# Shaping a nanobody against a stress-response A/B barrel protein

An arginine sits on a helix of the target, a stress-response A/B barrel domain-containing protein from Actinomycetes, with a largely hydrophobic pocket beside it. Here we follow a nanobody at that site, comparing each variant with the running best. All structures and binding outcomes are computed; none is measured.

Target sequence: MLRHVVLMNWNHELSVEEAAEVKRVLDDLGAQSPDVVAFSHGPDVGVRANGSDYALVADFDNADGWKAYSKHPAHDVVRGVMGKIVSDQAIVQFQIADSIAGSQ

Starting nanobody: QLQLVESGGGLVQPGGSLRLSCEASGFTFSEYAMAWYRQAPGKQRELVAFIDKSGPAEYADSVKGRFTISRDNAKNTVYLQMNSLRPEDTAIYYCAKLEVRGFLYIPTYWGKGTPVTVSS

This is the structural model for those sequences.
């Protein structure tokens, strides 16, 4: 399987309302994307200093699944929200074993 | 081979108008979002206006109501109509090709810029 990871930093401290909107639009993206095998996201829990602010992890059977996901129209809503609040992002994609259920 | 060529800059009095053009080549223009950025001396380059491949536009607050971005896919050209110009609009104006990276539009190619001076 292909694991897609996005790390994001905010350009300001998010309000409760902004954080809820981020959660809503990402939850909706995952729900509307049929090619996603696993989808999780959340804020840094603050255990260590200098972490990124937010992470998303999405798993696909292969690169074609990610390509279909990346073209899904639900991304337009997410970009509208993230474009206002994200200062930078980092992206990595790597191979994982097909049977890593419950360890992700 | 990829090129963005800006034109239409110059010297104009406050309250005047200019129309910038950016002619694109070396890529499928209709498939990409385009933007105008500007950079005043000693300042960071800032977004002025954005136009999506499907036509929706967004503007920096400082130019809303005065500037209009448009595109003509048949001519591979993006425009910036600048009305009611002020001295603070003085900058080099850059055309940019945007690409989607994750959840963001990222400028991946820049024109050389066209200078605009608004002077009383």
């Amino acid at each position: 399987m292909l694991r897609h990871v996005v790390l994001m930093n905010w350009n300001h401290e998010l309000s409760v309302e902004e954080a809820a909107e981020v959660k809503r639009v990402l939850d909706d993206l995952g729900a509307q994307s049929p090619d996603v095998v696993a989808f999780s996201h959340g804020p840094d829990v603050g255990v260590r200093a200098n972490g990124s602010d937010y992470a998303l992890v999405a798993d696909f059977d292969n690169a074609d699944g990610w390509k279909a996901y990346s073209k899904h129209p639900a991304h337009d809503v997410v970009r509208g929200v993230m474009g206002k609040i994200v200062s930078d992002q980092a992206i990595v994609q790597f191979q994982i074993a097909d049977s890593i259920a419950g360890s992700q | 081979q990829l090129q963005l060529v800006e034109s239409g800059g110059g010297l104009v009095q406050p309250g005047g108008s200019l129309r910038l053009s950016c002619e694109a080549s070396g890529f499928t223009f209709s498939e990409y979002a385009m933007a105008w950025y500007r950079q005043a001396p000693g300042k960071q380059r800032e977004l002025v206006a954005f136009i999506d491949k499907s036509g929706p536009a967004e503007y920096a607050d400082s130019v809303k109501g005065r500037f209009t971005i448009s595109r003509d896919n048949a001519k591979n050209t993006v425009y910036l109509q600048m009305n009611s110009l002020r001295p603070e609009d003085t900058a080099i104006y850059y055309c940019a090709k945007l690409e989607v990276r994750g959840f963001l539009y990222i400028p991946t190619y820049w024109g050389k810029g066209t200078p605009v001076t608004v002077s009383s």

Numbering is sequential along each chain, with no antibody scheme. Initially, the binder's CDR3 loop makes the contacts. Its Phe103 occupies the pocket, formed by target Val6, Met8, Leu26, Leu29, Leu56, His75, Val78 and Met82. Binder Val100 and Tyr105 rest against the target's arginine, Arg79, while binder Leu104 meets target Val86 and Gln89. Binder Arg101 and Phe103 make backbone hydrogen bonds to that glutamine.

## 1. G102S and F103L

G102S and F103L in CDR3 give a predicted poorer binder than the starting design.

The variant cannot be placed reliably, so its contacts are unknown. Leucine may underfill the pocket, or serine may restrict a loop shape that glycine allows. Neither mutation is kept.

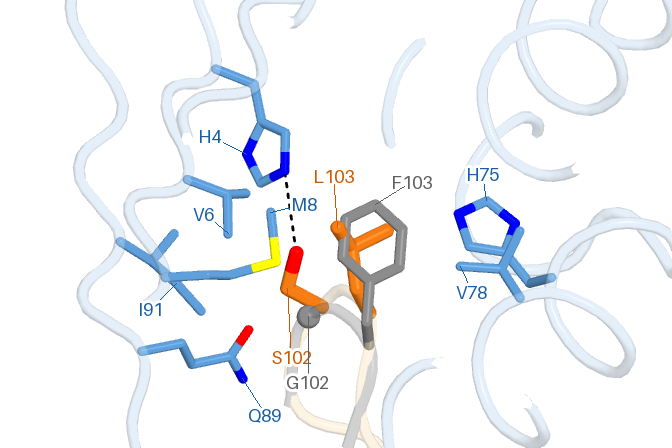
F103L and G102S near target Val6, Met8 and Gln89, with old side chains gray, new ones orange and target residues blue. Each close-up shows one of several predicted models, with close polar atoms joined by dashes; some don't hold up in repeat predictions, and the text doesn't count them.

## 2. D52S and R101D

D52S in CDR2 and R101D in CDR3 are predicted to render the binder far more potent at binding the target.

Binder Ser52 rests against target Asp76, where Asp52 had no steady contact, so removing a negative charge plausibly lets CDR2 approach. Binder Asp101 keeps the backbone bond to target Gln89. Binder Phe50 and Glu58 now reach target Gly80, although binder Lys64 nears the like-charged target Lys84. Both mutations carry forward and share the credit.

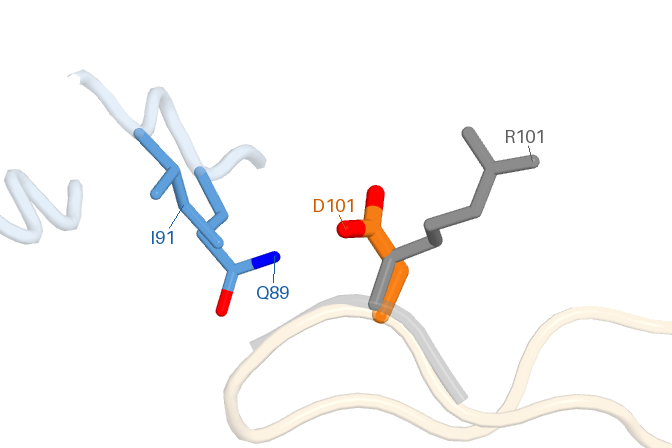
R101D with target Gln89 and Ile91.

## 3. P56V and F103L

P56V in CDR2 and F103L make predicted binding weaker.

Neither proline nor valine at binder position 56 steadily touches the target here. Binder Leu103 reaches only Met8 and Val78 in the target pocket and loses the backbone bond to target Gln89, suggesting that leucine cannot stand in for the broad ring. The running best stays.

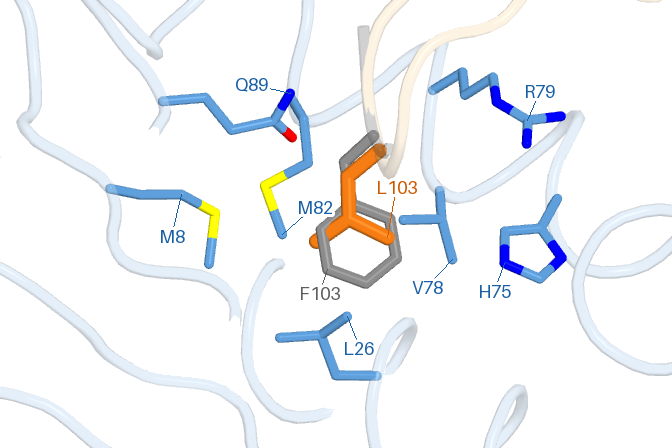
F103L among target Met8, Leu26, His75, Val78 and Met82.

## 4. F103R and Y105W

With F103R and Y105W, the design is expected to be a far poorer binder than the running best.

No dependable pose emerges. Arginine would bring a charge into the greasy pocket. Tryptophan adds bulk where binder Tyr105 currently lies against target Arg79 and hydrogen-bonds to target Asp76. Either could be costly, and both are dropped.

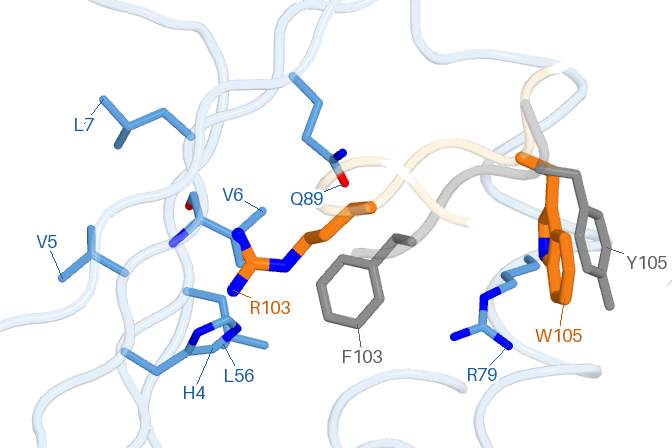
F103R and Y105W laid onto the earlier design's pose, near target Val6, Leu56 and Arg79.

## 5. L104D and Y105D

L104D and Y105D leave the modelled binder far less potent at binding.

Again the pose is uncertain. Aspartate is short and charged, probably a poor substitute for binder Leu104 against target Met82, Val86 and Gln89. At binder position 105 it may also repel target Asp76. Neither is retained.

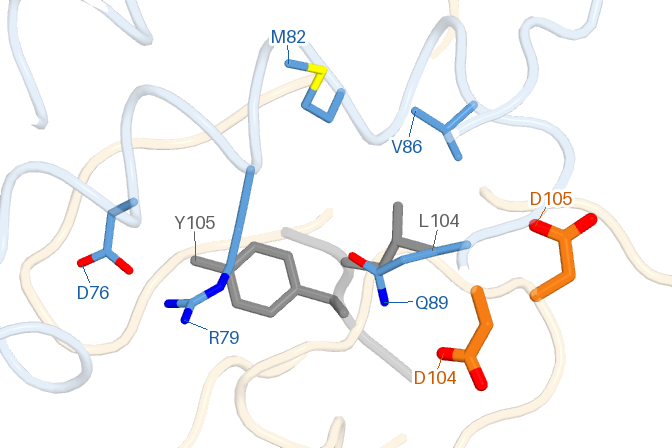
L104D and Y105D laid onto the earlier design's pose, near target Asp76, Arg79, Met82 and Val86.

## 6. P56V and E58T

P56V and E58T, both in CDR2, make computed binding stronger.

This time binder Val56 reaches target Asp76. Binder Thr58 still touches target Gly80 and Lys84 but gives up glutamate's salt bridge to the lysine, which now pairs with binder framework residue Asp61. Binder Phe50 shifts from target Gly80 to Gly83, and binder Tyr105 loses its bond to target Asp76. The pair seems to resettle the binder along the helix, and both carry forward.

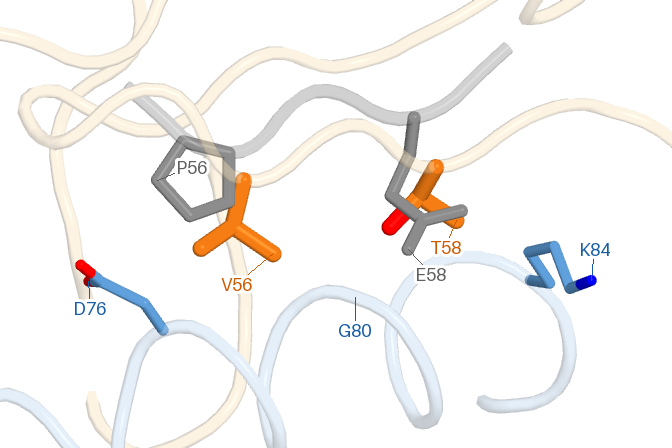
E58T and P56V with target Asp76, Gly80 and Lys84.

## 7. S52T and L104R

S52T and L104R yield a predicted poorer binder than the running best.

Binder Thr52 still touches target Asp76. Binder Arg104 hydrogen-bonds to the backbone of target Ser87 but loses leucine's packing against target Met82, Val86 and Gln89. Binder Thr58 and Asp101 also gain hydrogen bonds, yet these apparently cannot repay the lost hydrophobic contact. Both mutations are discarded.

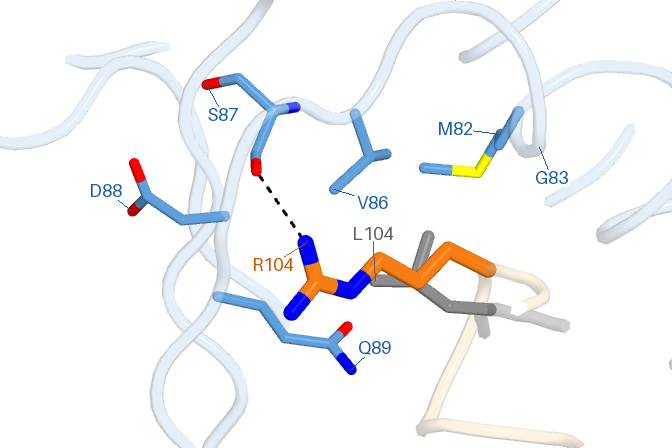
L104R with target Met82, Val86, Ser87 and Gln89.

## 8. F50L and G102E

F50L in CDR2 and G102E are expected to leave the binder about equally potent at binding.

Binder Leu50 loses phenylalanine's contact with target Gly83. Binder Glu102 keeps a backbone bond to target Arg79, adding a hydrogen bond to target His4 and packing against target Val6 and Ile91. Meanwhile binder Thr58 and Leu104 lose some packing. Gains and losses may cancel, and the running best is unchanged.

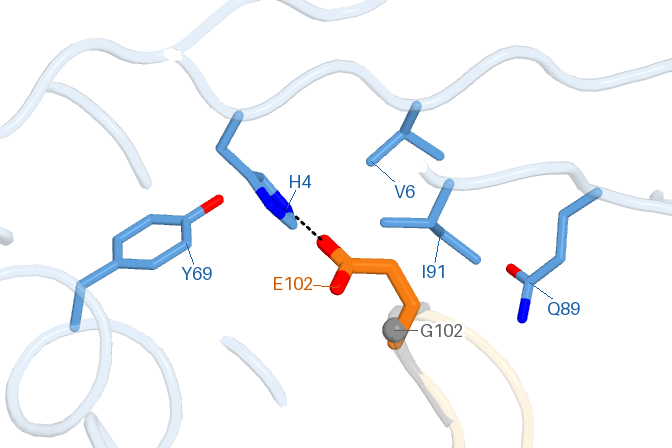
G102E with target His4, Val6 and Ile91.

## 9. T58D and V100D

T58D and V100D make predicted binding much weaker.

Binder Thr58 lies against target Gly80 and Lys84, and binder Val100 against target Arg79. Acids might seem natural partners for lysine and arginine, but the variant finds no reliable pose. Perhaps stripping water from the carboxylates costs more than charge pairing returns. Neither is kept.

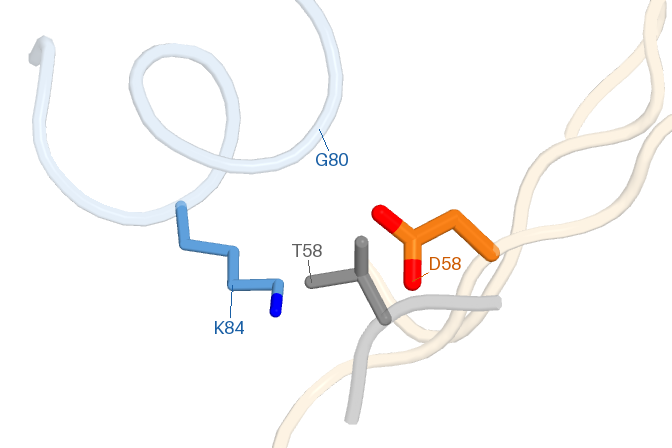
T58D with target Gly80 and Lys84.

## 10. F50H and S54R

With F50H and S54R in CDR2, the design is predicted to be a far better binder than the running best.

Binder Ser54 offers a hydrogen bond to target Asp76. The longer, positive Arg54 forms a salt bridge with it, lies against target Pro73 and hydrogen-bonds to the backbone of target Lys71. Binder His50 only grazes target Arg79 and Gly80, and binder Thr58 leaves target Lys84. The contacts point toward the arginine, though it is not tested alone. Both mutations carry forward.

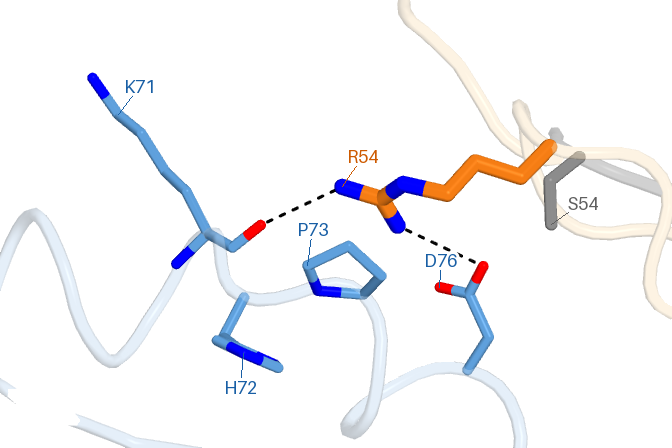
S54R with target Lys71, Pro73 and Asp76.

## 11. E31D and Y105F

E31D in CDR1 and Y105F render the modelled binder far less potent at binding.

Binder position 31 has no steady target contact with either acid, and binder Phe105 rests against target Arg79 as tyrosine does. The contacts do not explain so large a loss. Both are dropped.

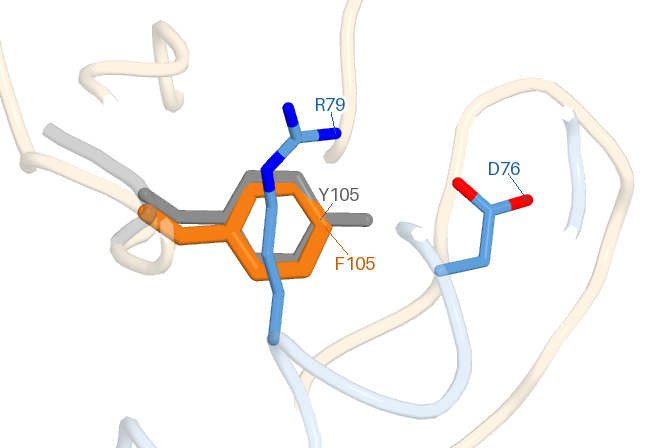
Y105F with target Asp76 and Arg79.

## 12. H50F and Y105F

H50F and Y105F make computed binding weaker.

The restored binder Phe50 only brushes target Arg79, and binder Phe105 keeps its packing there. Another loss involving Y105F hints that the tyrosine hydroxyl matters, though the contacts show no reason. The running best stands.

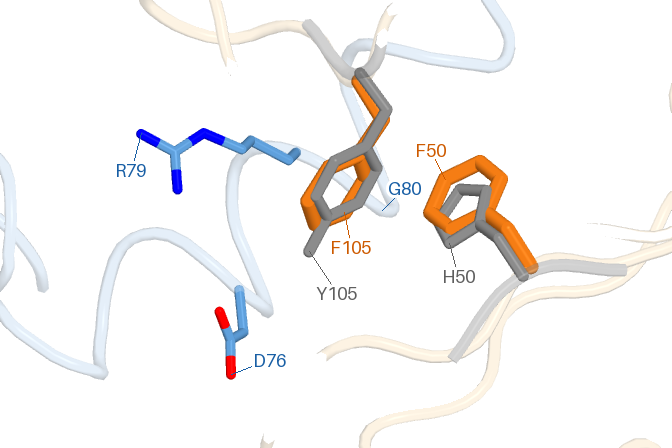
Y105F and H50F with target Asp76, Arg79 and Gly80.

## 13. S52G and D101Y

S52G and D101Y are expected to give a far poorer binder than the running best.

Binder Ser52 by now both touches and hydrogen-bonds to target Asp76, whereas glycine does neither. Binder Tyr101 keeps the backbone bond to target Gln89 and adds contact with target Ile91. Losing the serine is the more visible explanation, but tyrosine may contribute. Neither is retained.

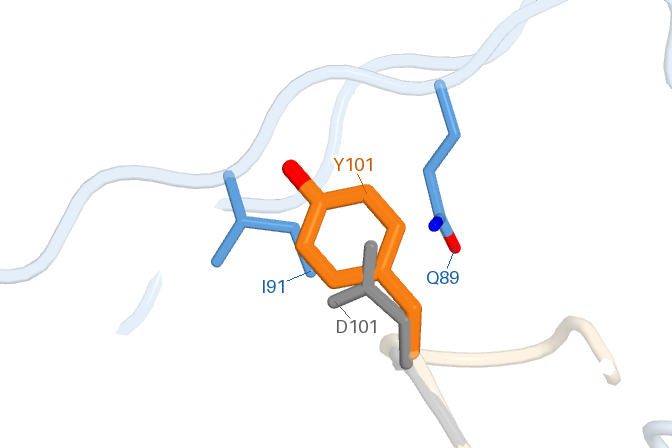
D101Y with target Gln89 and Ile91.

## 14. R54G and V100D

R54G and V100D are predicted to render the binder far less potent at binding.

Binder Gly54 loses all of arginine's contacts with target Lys71, Pro73 and Asp76. Binder Asp100 does form a salt bridge with target Arg79, and binder Tyr105 regains its bond to target Asp76, but these apparently fall short of compensating. Both mutations are discarded.

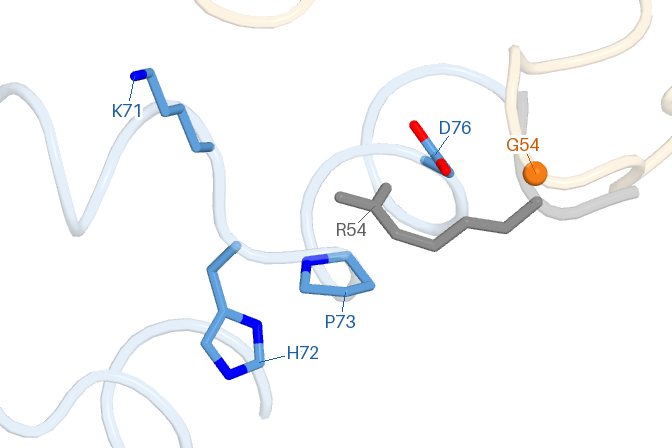
R54G with target Lys71, Pro73 and Asp76.

## 15. R54Y and T58A

R54Y and T58A make modelled binding much weaker.

Binder Tyr54 still touches target Pro73 but lacks arginine's salt bridge and backbone contact. Binder Ala58 stays against target Gly80, and binder Tyr105 again bonds to target Asp76. This suggests that bulk alone cannot replace arginine's polar interactions. Neither mutation is kept.

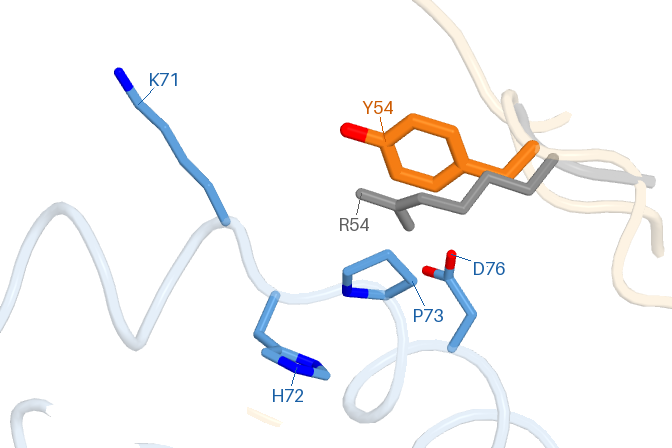
R54Y with target Lys71, Pro73 and Asp76.

## 16. F103L and Y105F

F103L and Y105F produce a predicted far poorer binder than the running best.

Binder Leu103 keeps the backbone bond to target Gln89, yet touches only Met8 and Val78 in the target pocket. Binder Phe105 remains against target Arg79. An underfilled pocket plausibly adds to any cost of the missing hydroxyl, and both are dropped.

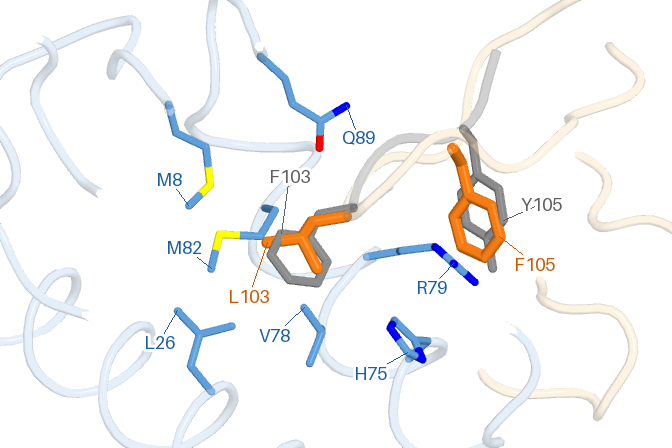
F103L and Y105F with target Met8, Val78, Arg79 and Gln89.

## The overall best

Variant 10 is the overall best, carrying F50H, D52S, S54R, P56V, E58T and R101D. It is predicted to bind far better than the start, with a confidently modelled interface.

Final nanobody: QLQLVESGGGLVQPGGSLRLSCEASGFTFSEYAMAWYRQAPGKQRELVAHISKRGVATYADSVKGRFTISRDNAKNTVYLQMNSLRPEDTAIYYCAKLEVDGFLYIPTYWGKGTPVTVSS

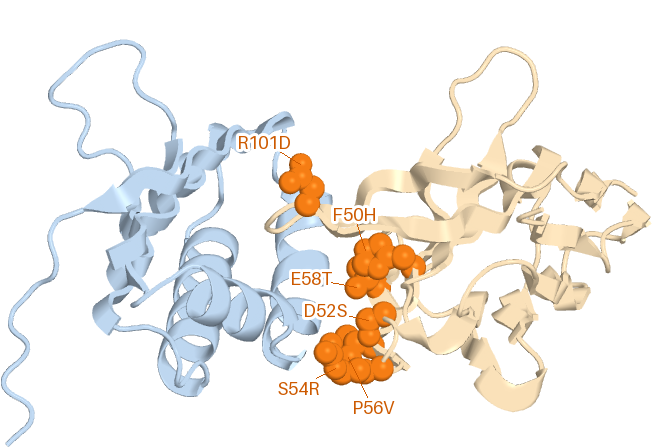
The final complex, with the target pale blue, the binder pale orange and side chains that differ from the start as orange spheres.

## What this target wants

Because mutations come in pairs, single-position preferences are inferences. In the binder's CDR3, the predictions favor aromatic Phe103 in the pocket, hydrophobic Leu104 beside it, and Val100 and Tyr105 against target Arg79. Binder positions 101 and 102 bond through the backbone, so their side-chain needs are less clear.

In CDR2, they favor surrounding target Asp76 with the binder's small polar Ser52, long positive Arg54 and compact Val56. Further along the helix, binder Thr58 meets target Gly80, and binder Asp61 pairs with target Lys84.

They argue against shrinking or charging binder Phe103, charging positions 100 or 104, replacing Tyr105, and giving up the polar contacts of Ser52 and Arg54.